Substitutions in a nanobody against a NUDIX protein

The target is a NUDIX domain-containing protein from the Terrabacteria group, possibly one domain of it: MEVRFYDSVPDEKLRFAVVIARHAGRWVFCRHRARDTWEAPGGHREPGEAVETTARRELHEETGAEEYALRPVCAYSVTGMDGAGEESFGMLYAAEIERFGALPPLEIERILLAYEPPGPWTYPEVHPKLMAKAAELFP

The starting nanobody, numbered sequentially along its chain: DVQLQASGGGSVQAGGSLRLSCVASQNVKDFGLLGWYRQVPGSQRERVALINGDDITYAGSVEGRFTISRDNAKNSIYLQMNNLKPEDSAVYYCRAFSFGDYWGQGTQVTVSS

The two are predicted to dock like this:
């Protein structure tokens, strides 16, 4: 897999959003009920949805975040994510979470707050690069 | 660094009104969380009103009496306080939160019975 960053990408190409989130100096990760791996909050854009709305919806659904600041970092692409070599585009966001509510009872089993990235990652060739890029926005 | 300057506090009789203002040194539209908090001596600051993206929330004790707003052109946040009660007496602080946590210096509100 290869990750590339862009200043801008036409909106119609953006298929998903990923949110690199932090709370009280700790990074926020989520674990899907069907997996033994960790990932950043995020997901696919729904039809007719603005990509920022995707980021806010997925952040809430996957972490329970209720009060937070959200800021776009940049667009990015991943090549080879589905094994076909096709390039897919998403929008990378950073979030500073002030307060969590209850974790919605959806796909995510639980969240982790950690000073260092946990292992194993669902996408070990992608998530570390996204974290490094977004980390530039955090103090 | 972002600087916030709060003003508009003062003394008023119960049932009266005040409008607090907070002027930011940078665009308030760039902050994801904007709000007003208050504090009485010896207590923690409590949230009064919050703008979180497009959502506005109020503490239950002020709902229906207080209105938070912002004016992006003036880089300002406001708190309209109506039907004031003695228990509303406190130092009021504006806050901007976005990859940094910024607080105004506070403005005293005193409500006499």

All structures and substitution effects here are computed predictions, not measurements.

1. The first trial pairs p.Leu50Arg with p.Gly53Lys in the binder's CDR2. Leu50 rests against target Glu67, while Gly53 has no steady partner. Which is predicted to bind more tightly, the variant or its parent, the starting design? The variant, which becomes the new parent. Arg50 forms a salt bridge with Glu67, and Lys53 forms one with target Glu52, although it also nears the positive target Arg56. Charge pairing probably helps, but neither substitution can be credited separately.

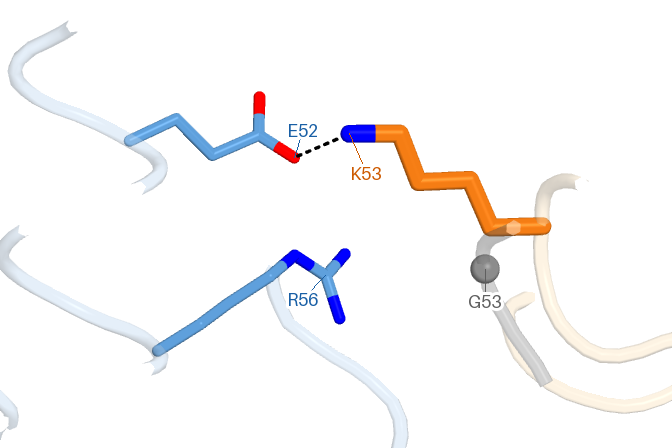
The binder's p.Gly53Lys beside target Glu52 and Arg56, with the old side chain gray, the new one orange and target residues blue. These views use one predicted model apiece and draw its polar contacts as dashes; only those that persist from model to model count as bonds in the text.

2. Next come p.Gly32Met in CDR1 and p.Phe99Ile in CDR3. Gly32 grazes target Ala69, while Phe99 nestles among target Ala69, Arg71, Ala94, Ala95, Glu96 and Phe138. Should this pair be avoided? Yes, predicted binding drops sharply, and the parent stays. The variant has no reliable placement on the target. Methionine may crowd the surface, or branched isoleucine may fit poorly; the trial cannot tell these apart.

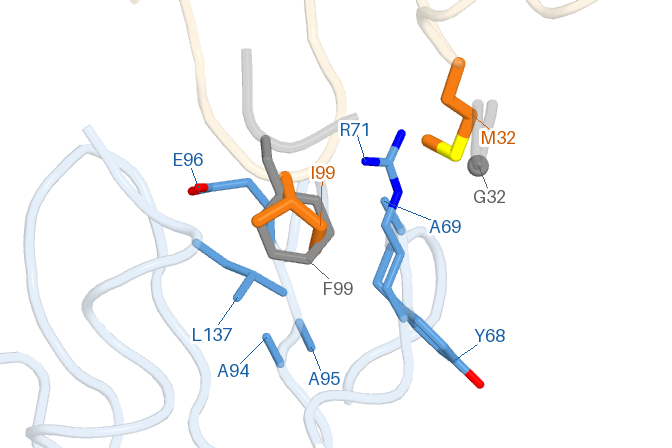
The substitutions p.Phe99Ile and p.Gly32Met near target Ala69, Arg71, Ala94 and Glu96.

3. The binder's Phe97, in CDR3, lies against the target strand at Glu96, Ile97 and Glu98. What should we expect of p.Phe97Lys? Binding is likely to be greatly impaired, so the parent is kept. No dependable complex emerges. Two nearby glutamates might seem to invite a lysine, but the strand appears to need the ring's broad nonpolar face more than an added charge.

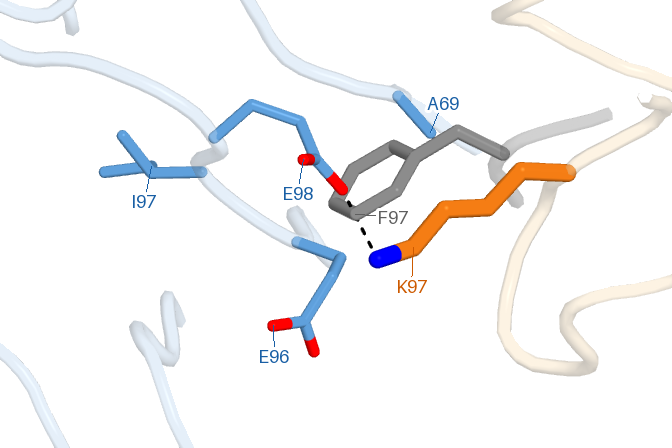
The substitution p.Phe97Lys beside target Glu96, Ile97 and Glu98.

4. The binder's Gly32 only brushes target Ala69. Is it true that p.Gly32Asp would favor binding? It is, by prediction, and this variant becomes the parent. Asp32 presses against Ala69 and makes a salt bridge with Arg71 on the same target strand. That pairing seems to outweigh losses elsewhere, including the bridge from binder Lys53 to target Glu52 and the hydrogen bond from binder Ser98 to Arg71.

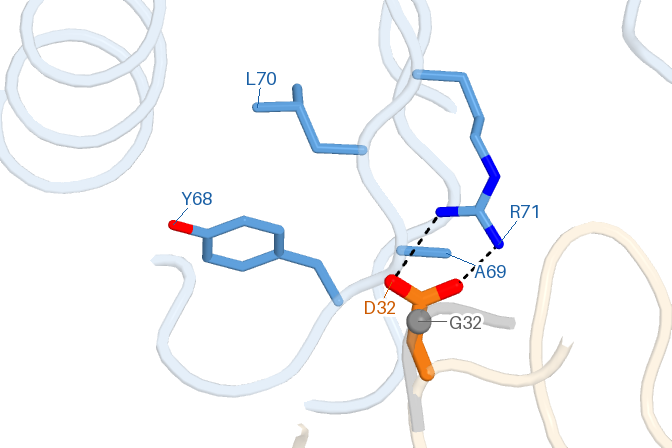
The substitution p.Gly32Asp beside target Ala69, Leu70 and Arg71.

5. Now p.Asp32Lys reverses the charge of the binder residue that touches target Ala69 and pairs with target Arg71. Which should hold the target more tightly, variant or parent? The parent, by a wide predicted margin, and it stays. Lys32 touches target Tyr68 and Ala69, but the bridge to Arg71 is gone, as is the one between binder Arg47 and target Glu67. A positive side chain facing arginine probably unsettles the wider interface.

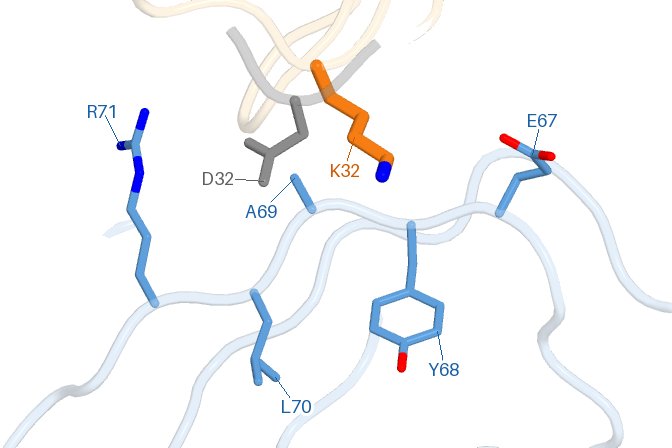
The substitution p.Asp32Lys along the target strand from Glu67 to Arg71.

6. With p.Phe97Arg, a flat, charged group replaces the binder ring that covers target Glu96, Ile97 and Glu98. Is this a substitution to avoid? Yes, modelled binding falls steeply, and the parent is unchanged. The variant cannot be placed with confidence. Arginine can stack as well as pair with acids, yet like lysine it seems a poor stand-in for nonpolar packing here.

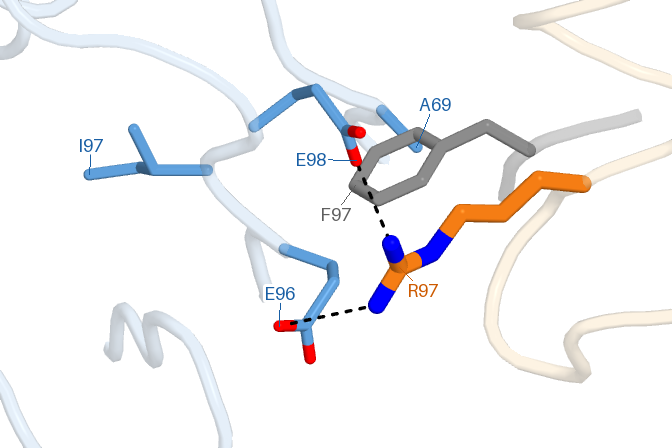
The substitution p.Phe97Arg beside target Glu96, Ile97 and Glu98.

7. The binder's Arg95, in CDR3, both leans on target Glu98 and forms a salt bridge with it. What is the expected outcome of p.Arg95Met? Much weaker binding is likely, and the parent remains. The model finds no convincing arrangement for the complex. Methionine offers a long, flexible chain without the charge, which suggests that the salt bridge is what matters.

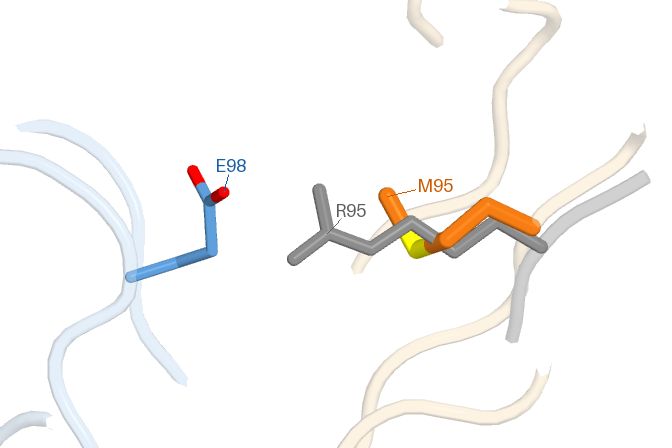
The substitution p.Arg95Met beside target Glu98.

8. This trial repeats p.Phe97Lys, now in a parent carrying Asp32. Phe97 still sits against target Glu96, Ile97 and Glu98. Is it true that lysine would favor binding this time? No, it is predicted to disfavor it strongly, and we keep the parent. Again the binding geometry is uncertain. The extra salt bridge from CDR1 apparently cannot make up for the missing ring.

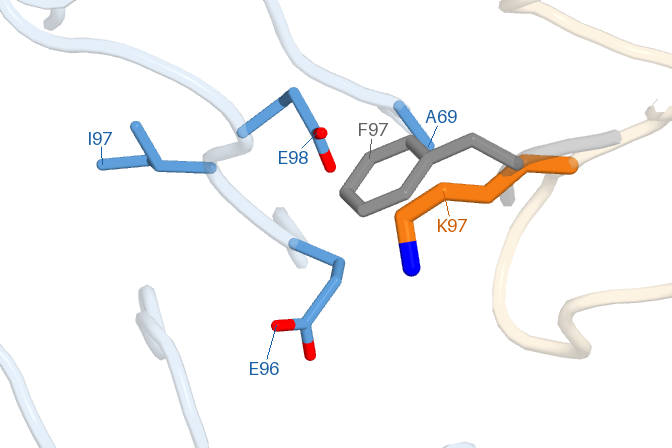
The substitution p.Phe97Lys in the Asp32 parent, near target Glu96, Ile97 and Glu98.

9. In CDR2, p.Arg50Leu restores the original leucine, and p.Asn52His accompanies it. Arg50 touches and bridges to target Glu67, while Asn52 only skims target Glu66 and Glu67. Does the variant or the parent have the tighter predicted grip? The variant does, and both substitutions carry forward. Leu50 hardly reaches Glu67, but His52 packs against it and hydrogen-bonds to the backbone of target Tyr68. Binder Arg47, in the framework, gains a bridge to target Glu98. These contacts may repay the lost bridge, though each substitution's share is unknown.

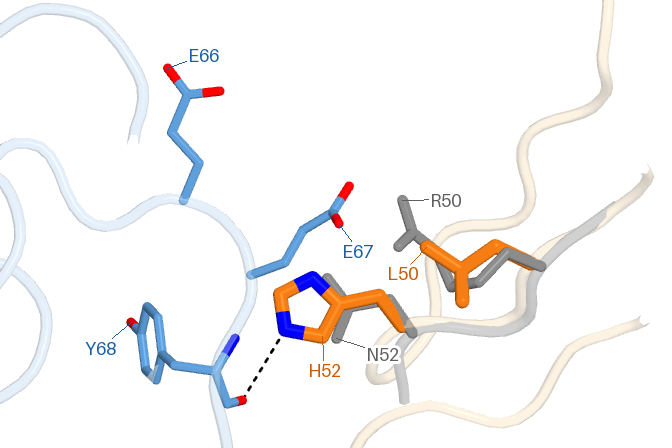
The substitutions p.Asn52His and p.Arg50Leu beside target Glu66, Glu67 and Tyr68.

10. Consider p.Arg95Val with p.Ser98Ala in CDR3. Arg95 pairs with target Glu98, whereas Ser98 lightly touches target Ala69, Arg71 and Glu96. Should we steer clear of this combination? Yes, computed binding is far weaker, so the parent stands. No trustworthy complex results. Losing the arginine could be explanation enough, given trial 7, and the effect of alanine remains open.

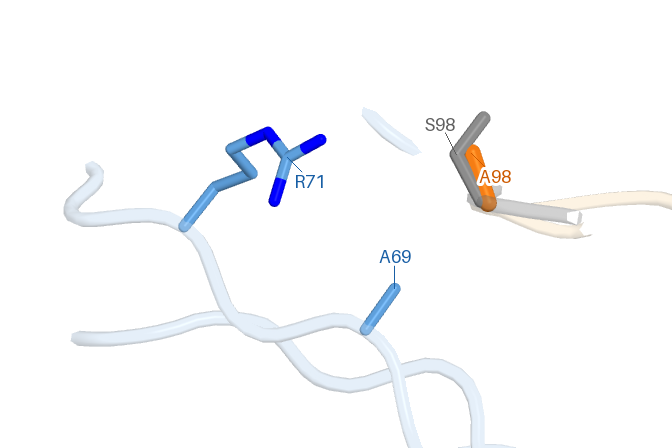
The substitution p.Ser98Ala, overlaid on the parent's pose near target Ala69 and Arg71.

11. The binder's Lys29, in CDR1, has no lasting contact with the target. What do we expect from p.Lys29Ser? Binding is likely comparable, and the parent keeps its lysine. Ser29 finds no partner either, and a contact between binder Lys53 and target Arg56 lapses with no evident cost. Position 29 probably lies too far from the target to matter much.

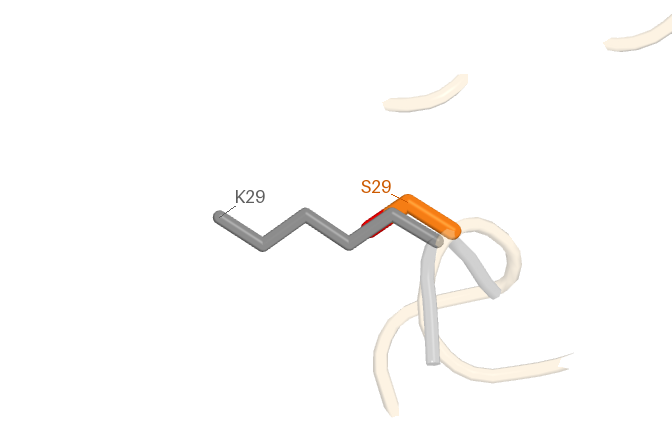
The substitution p.Lys29Ser, with no target residue near enough to draw.

12. Two conservative substitutions, p.Asp32Asn and p.Ser98Thr, come together. Binder Asp32 touches target Ala69, hydrogen-bonds to the Leu70 backbone and bridges to Arg71; binder Ser98 grazes target Ala69, Arg71 and Glu96. Is it true that the pair would favor binding? No, the prediction is far worse, and the parent is retained. The variant has no well-defined position on the target. Asparagine keeps the shape but drops the charge, and threonine's extra methyl may crowd the site; either or both could be responsible.

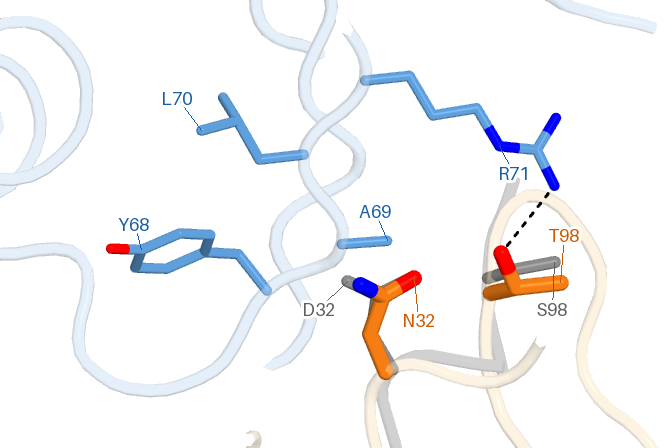
The substitutions p.Asp32Asn and p.Ser98Thr beside target Ala69, Leu70 and Arg71.

13. This trial combines p.His52Lys with p.Arg95Ile. Binder His52 lies on target Glu67 and bonds to the Tyr68 backbone, while Arg95 bridges to target Glu98. Which is expected to bind better, variant or parent? The parent, by far, and it continues. The modelled docking is unreliable. Removing the charge at 95 is again a plausible cause, so we learn little about lysine at 52.

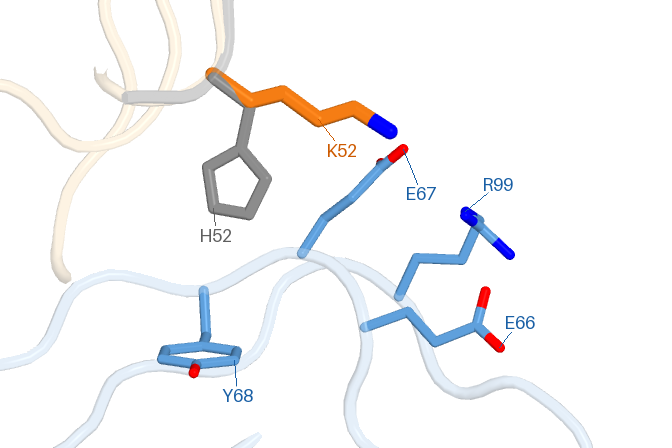
The substitution p.His52Lys, overlaid on the parent's pose near target Glu66, Glu67 and Tyr68.

14. With p.Asp32Ser, a small neutral side chain replaces the binder acid that engages target Ala69, Leu70 and Arg71. Should it be avoided? Yes, predicted binding drops, though less than with lysine, and Asp32 stays. Ser32 keeps only the Ala69 contact. Binder Ser98 picks up a hydrogen bond to Arg71, but binder Asp30 loses its backbone bond to that residue. Lying between aspartate and lysine in effect, serine supports the inference that charge matters here.

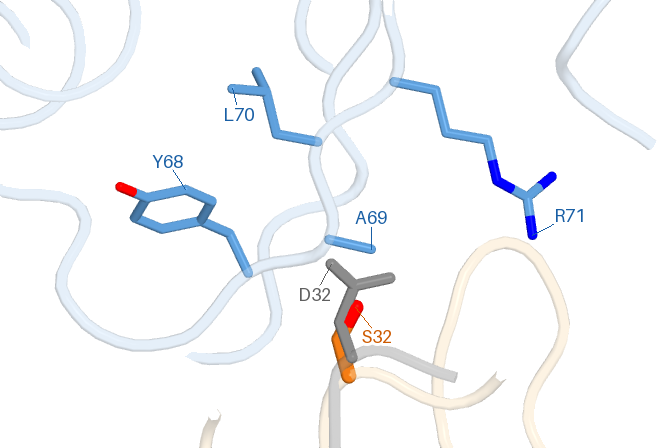
The substitution p.Asp32Ser beside target Ala69, Leu70 and Arg71.

15. The binder's His52 rests on target Glu67 and hydrogen-bonds to the backbone of target Tyr68. What outcome is expected for p.His52Tyr? Binding is likely improved, and the variant takes over as parent. Tyr52 hydrogen-bonds to the target backbone at both Glu66 and Tyr68, and packs against Glu67 and Tyr68. A larger ring tipped with a hydroxyl seems well suited to covering this strand while reaching its backbone.

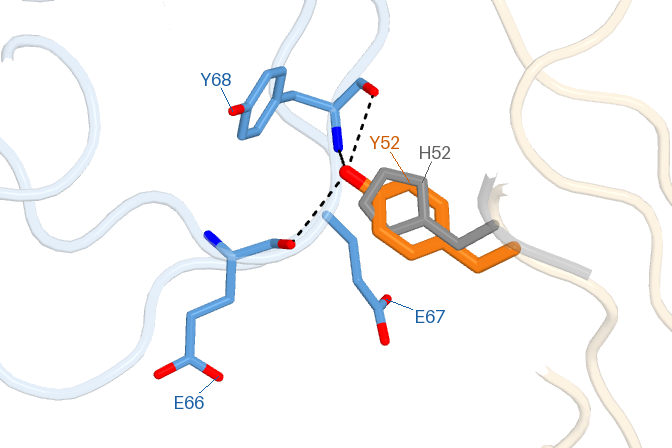
The substitution p.His52Tyr beside target Glu66, Glu67 and Tyr68.

16. In p.Arg95Tyr, tyrosine replaces the binder arginine paired with target Glu98. Is it true that this would favor binding? No, it is expected to weaken binding greatly, and the parent holds. No credible bound arrangement appears. Tyrosine can donate a hydrogen bond, but like methionine, valine and isoleucine it lacks the positive charge that Glu98 seems to require.

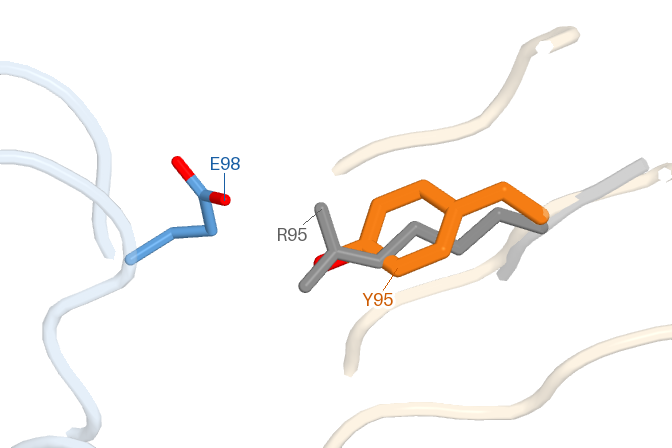
The substitution p.Arg95Tyr, overlaid on the parent's pose near target Glu98.

17. The binder's Phe99 sits among target Ala69, Arg71, Ala94, Ala95, Glu96, Leu137 and Phe138, where strands meet a helix and a loop. Which is predicted to bind more tightly, the p.Phe99Leu variant or the parent? The variant, which is carried forward. Leu99 gives up Ala69 and Glu96 but keeps the rest, and binder Phe97 now reaches target Tyr68. The contacts do not clearly explain the gain. Leucine may simply fit this largely nonpolar pocket better; the isoleucine of trial 2 differs in branching and was never tested alone.

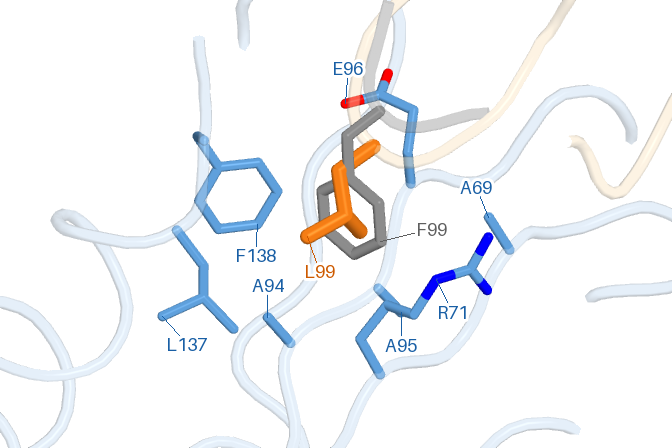
The substitution p.Phe99Leu among target Arg71, Ala94, Ala95, Leu137 and Phe138.

18. Take p.Leu33Ile in CDR1 with p.Lys53Thr in CDR2. Leu33 touches target Glu98, and Lys53 sits near the like charge of target Arg56. Should these substitutions be avoided? Not necessarily; together they are predicted to be neutral, though the parent stays. Ile33 touches target Glu67 as well as Glu98, and Thr53 has no regular partner. The added contact and the removed repulsion may be too small to matter, or the two substitutions may offset each other.

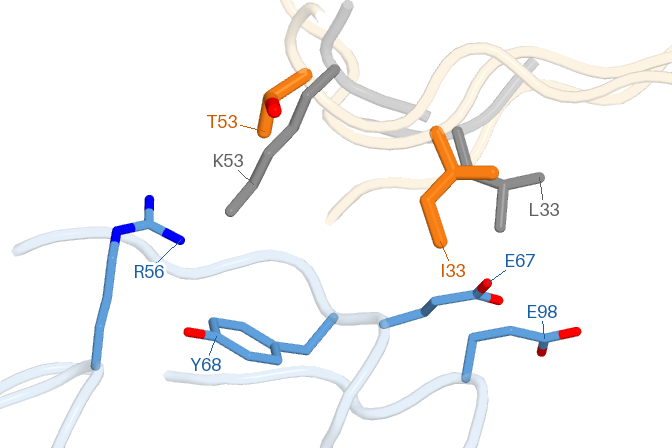
The substitutions p.Leu33Ile and p.Lys53Thr near target Arg56, Glu67 and Glu98.

The best design overall comes from trial 17 and carries p.Gly32Asp, p.Asn52Tyr, p.Gly53Lys and p.Phe99Leu. Its interface is confidently modelled, and its predicted binding is far better than that of the start.

Its sequence is: DVQLQASGGGSVQAGGSLRLSCVASQNVKDFDLLGWYRQVPGSQRERVALIYKDDITYAGSVEGRFTISRDNAKNSIYLQMNNLKPEDSAVYYCRAFSLGDYWGQGTQVTVSS

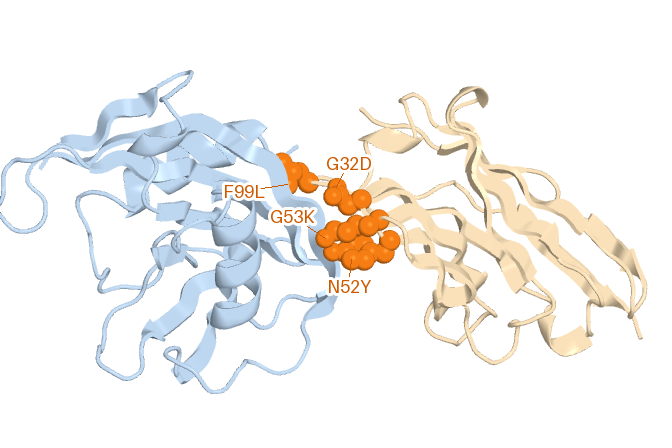
The final complex, with the target pale blue, the binder pale orange and side chains that differ from the start shown as orange spheres.

So what does this target want from a binder? The predictions favor matched charges and close packing along two target strands, Glu66 to Arg71 and Ala94 to Arg99. On the binder, they favor aspartate at 32 for target Arg71 and arginine at 95 for target Glu98. Framework Arg47, never varied, adds bridges to target Glu67 and Glu98. Binder position 52 does best with tyrosine, which reaches the strand's backbone; 97 with phenylalanine, lying across target Glu96 to Glu98; and 99 with leucine, in the pocket beside target Leu137 and Phe138.

Binder position 29 looks tolerant, as may 33 and 53, and a salt bridge from 50 appears dispensable. The predictions argue against giving up the acid at 32, especially for a positive charge, against uncharged residues at 95, and against trading the ring at 97 for lysine or arginine, however acidic the nearby target surface looks.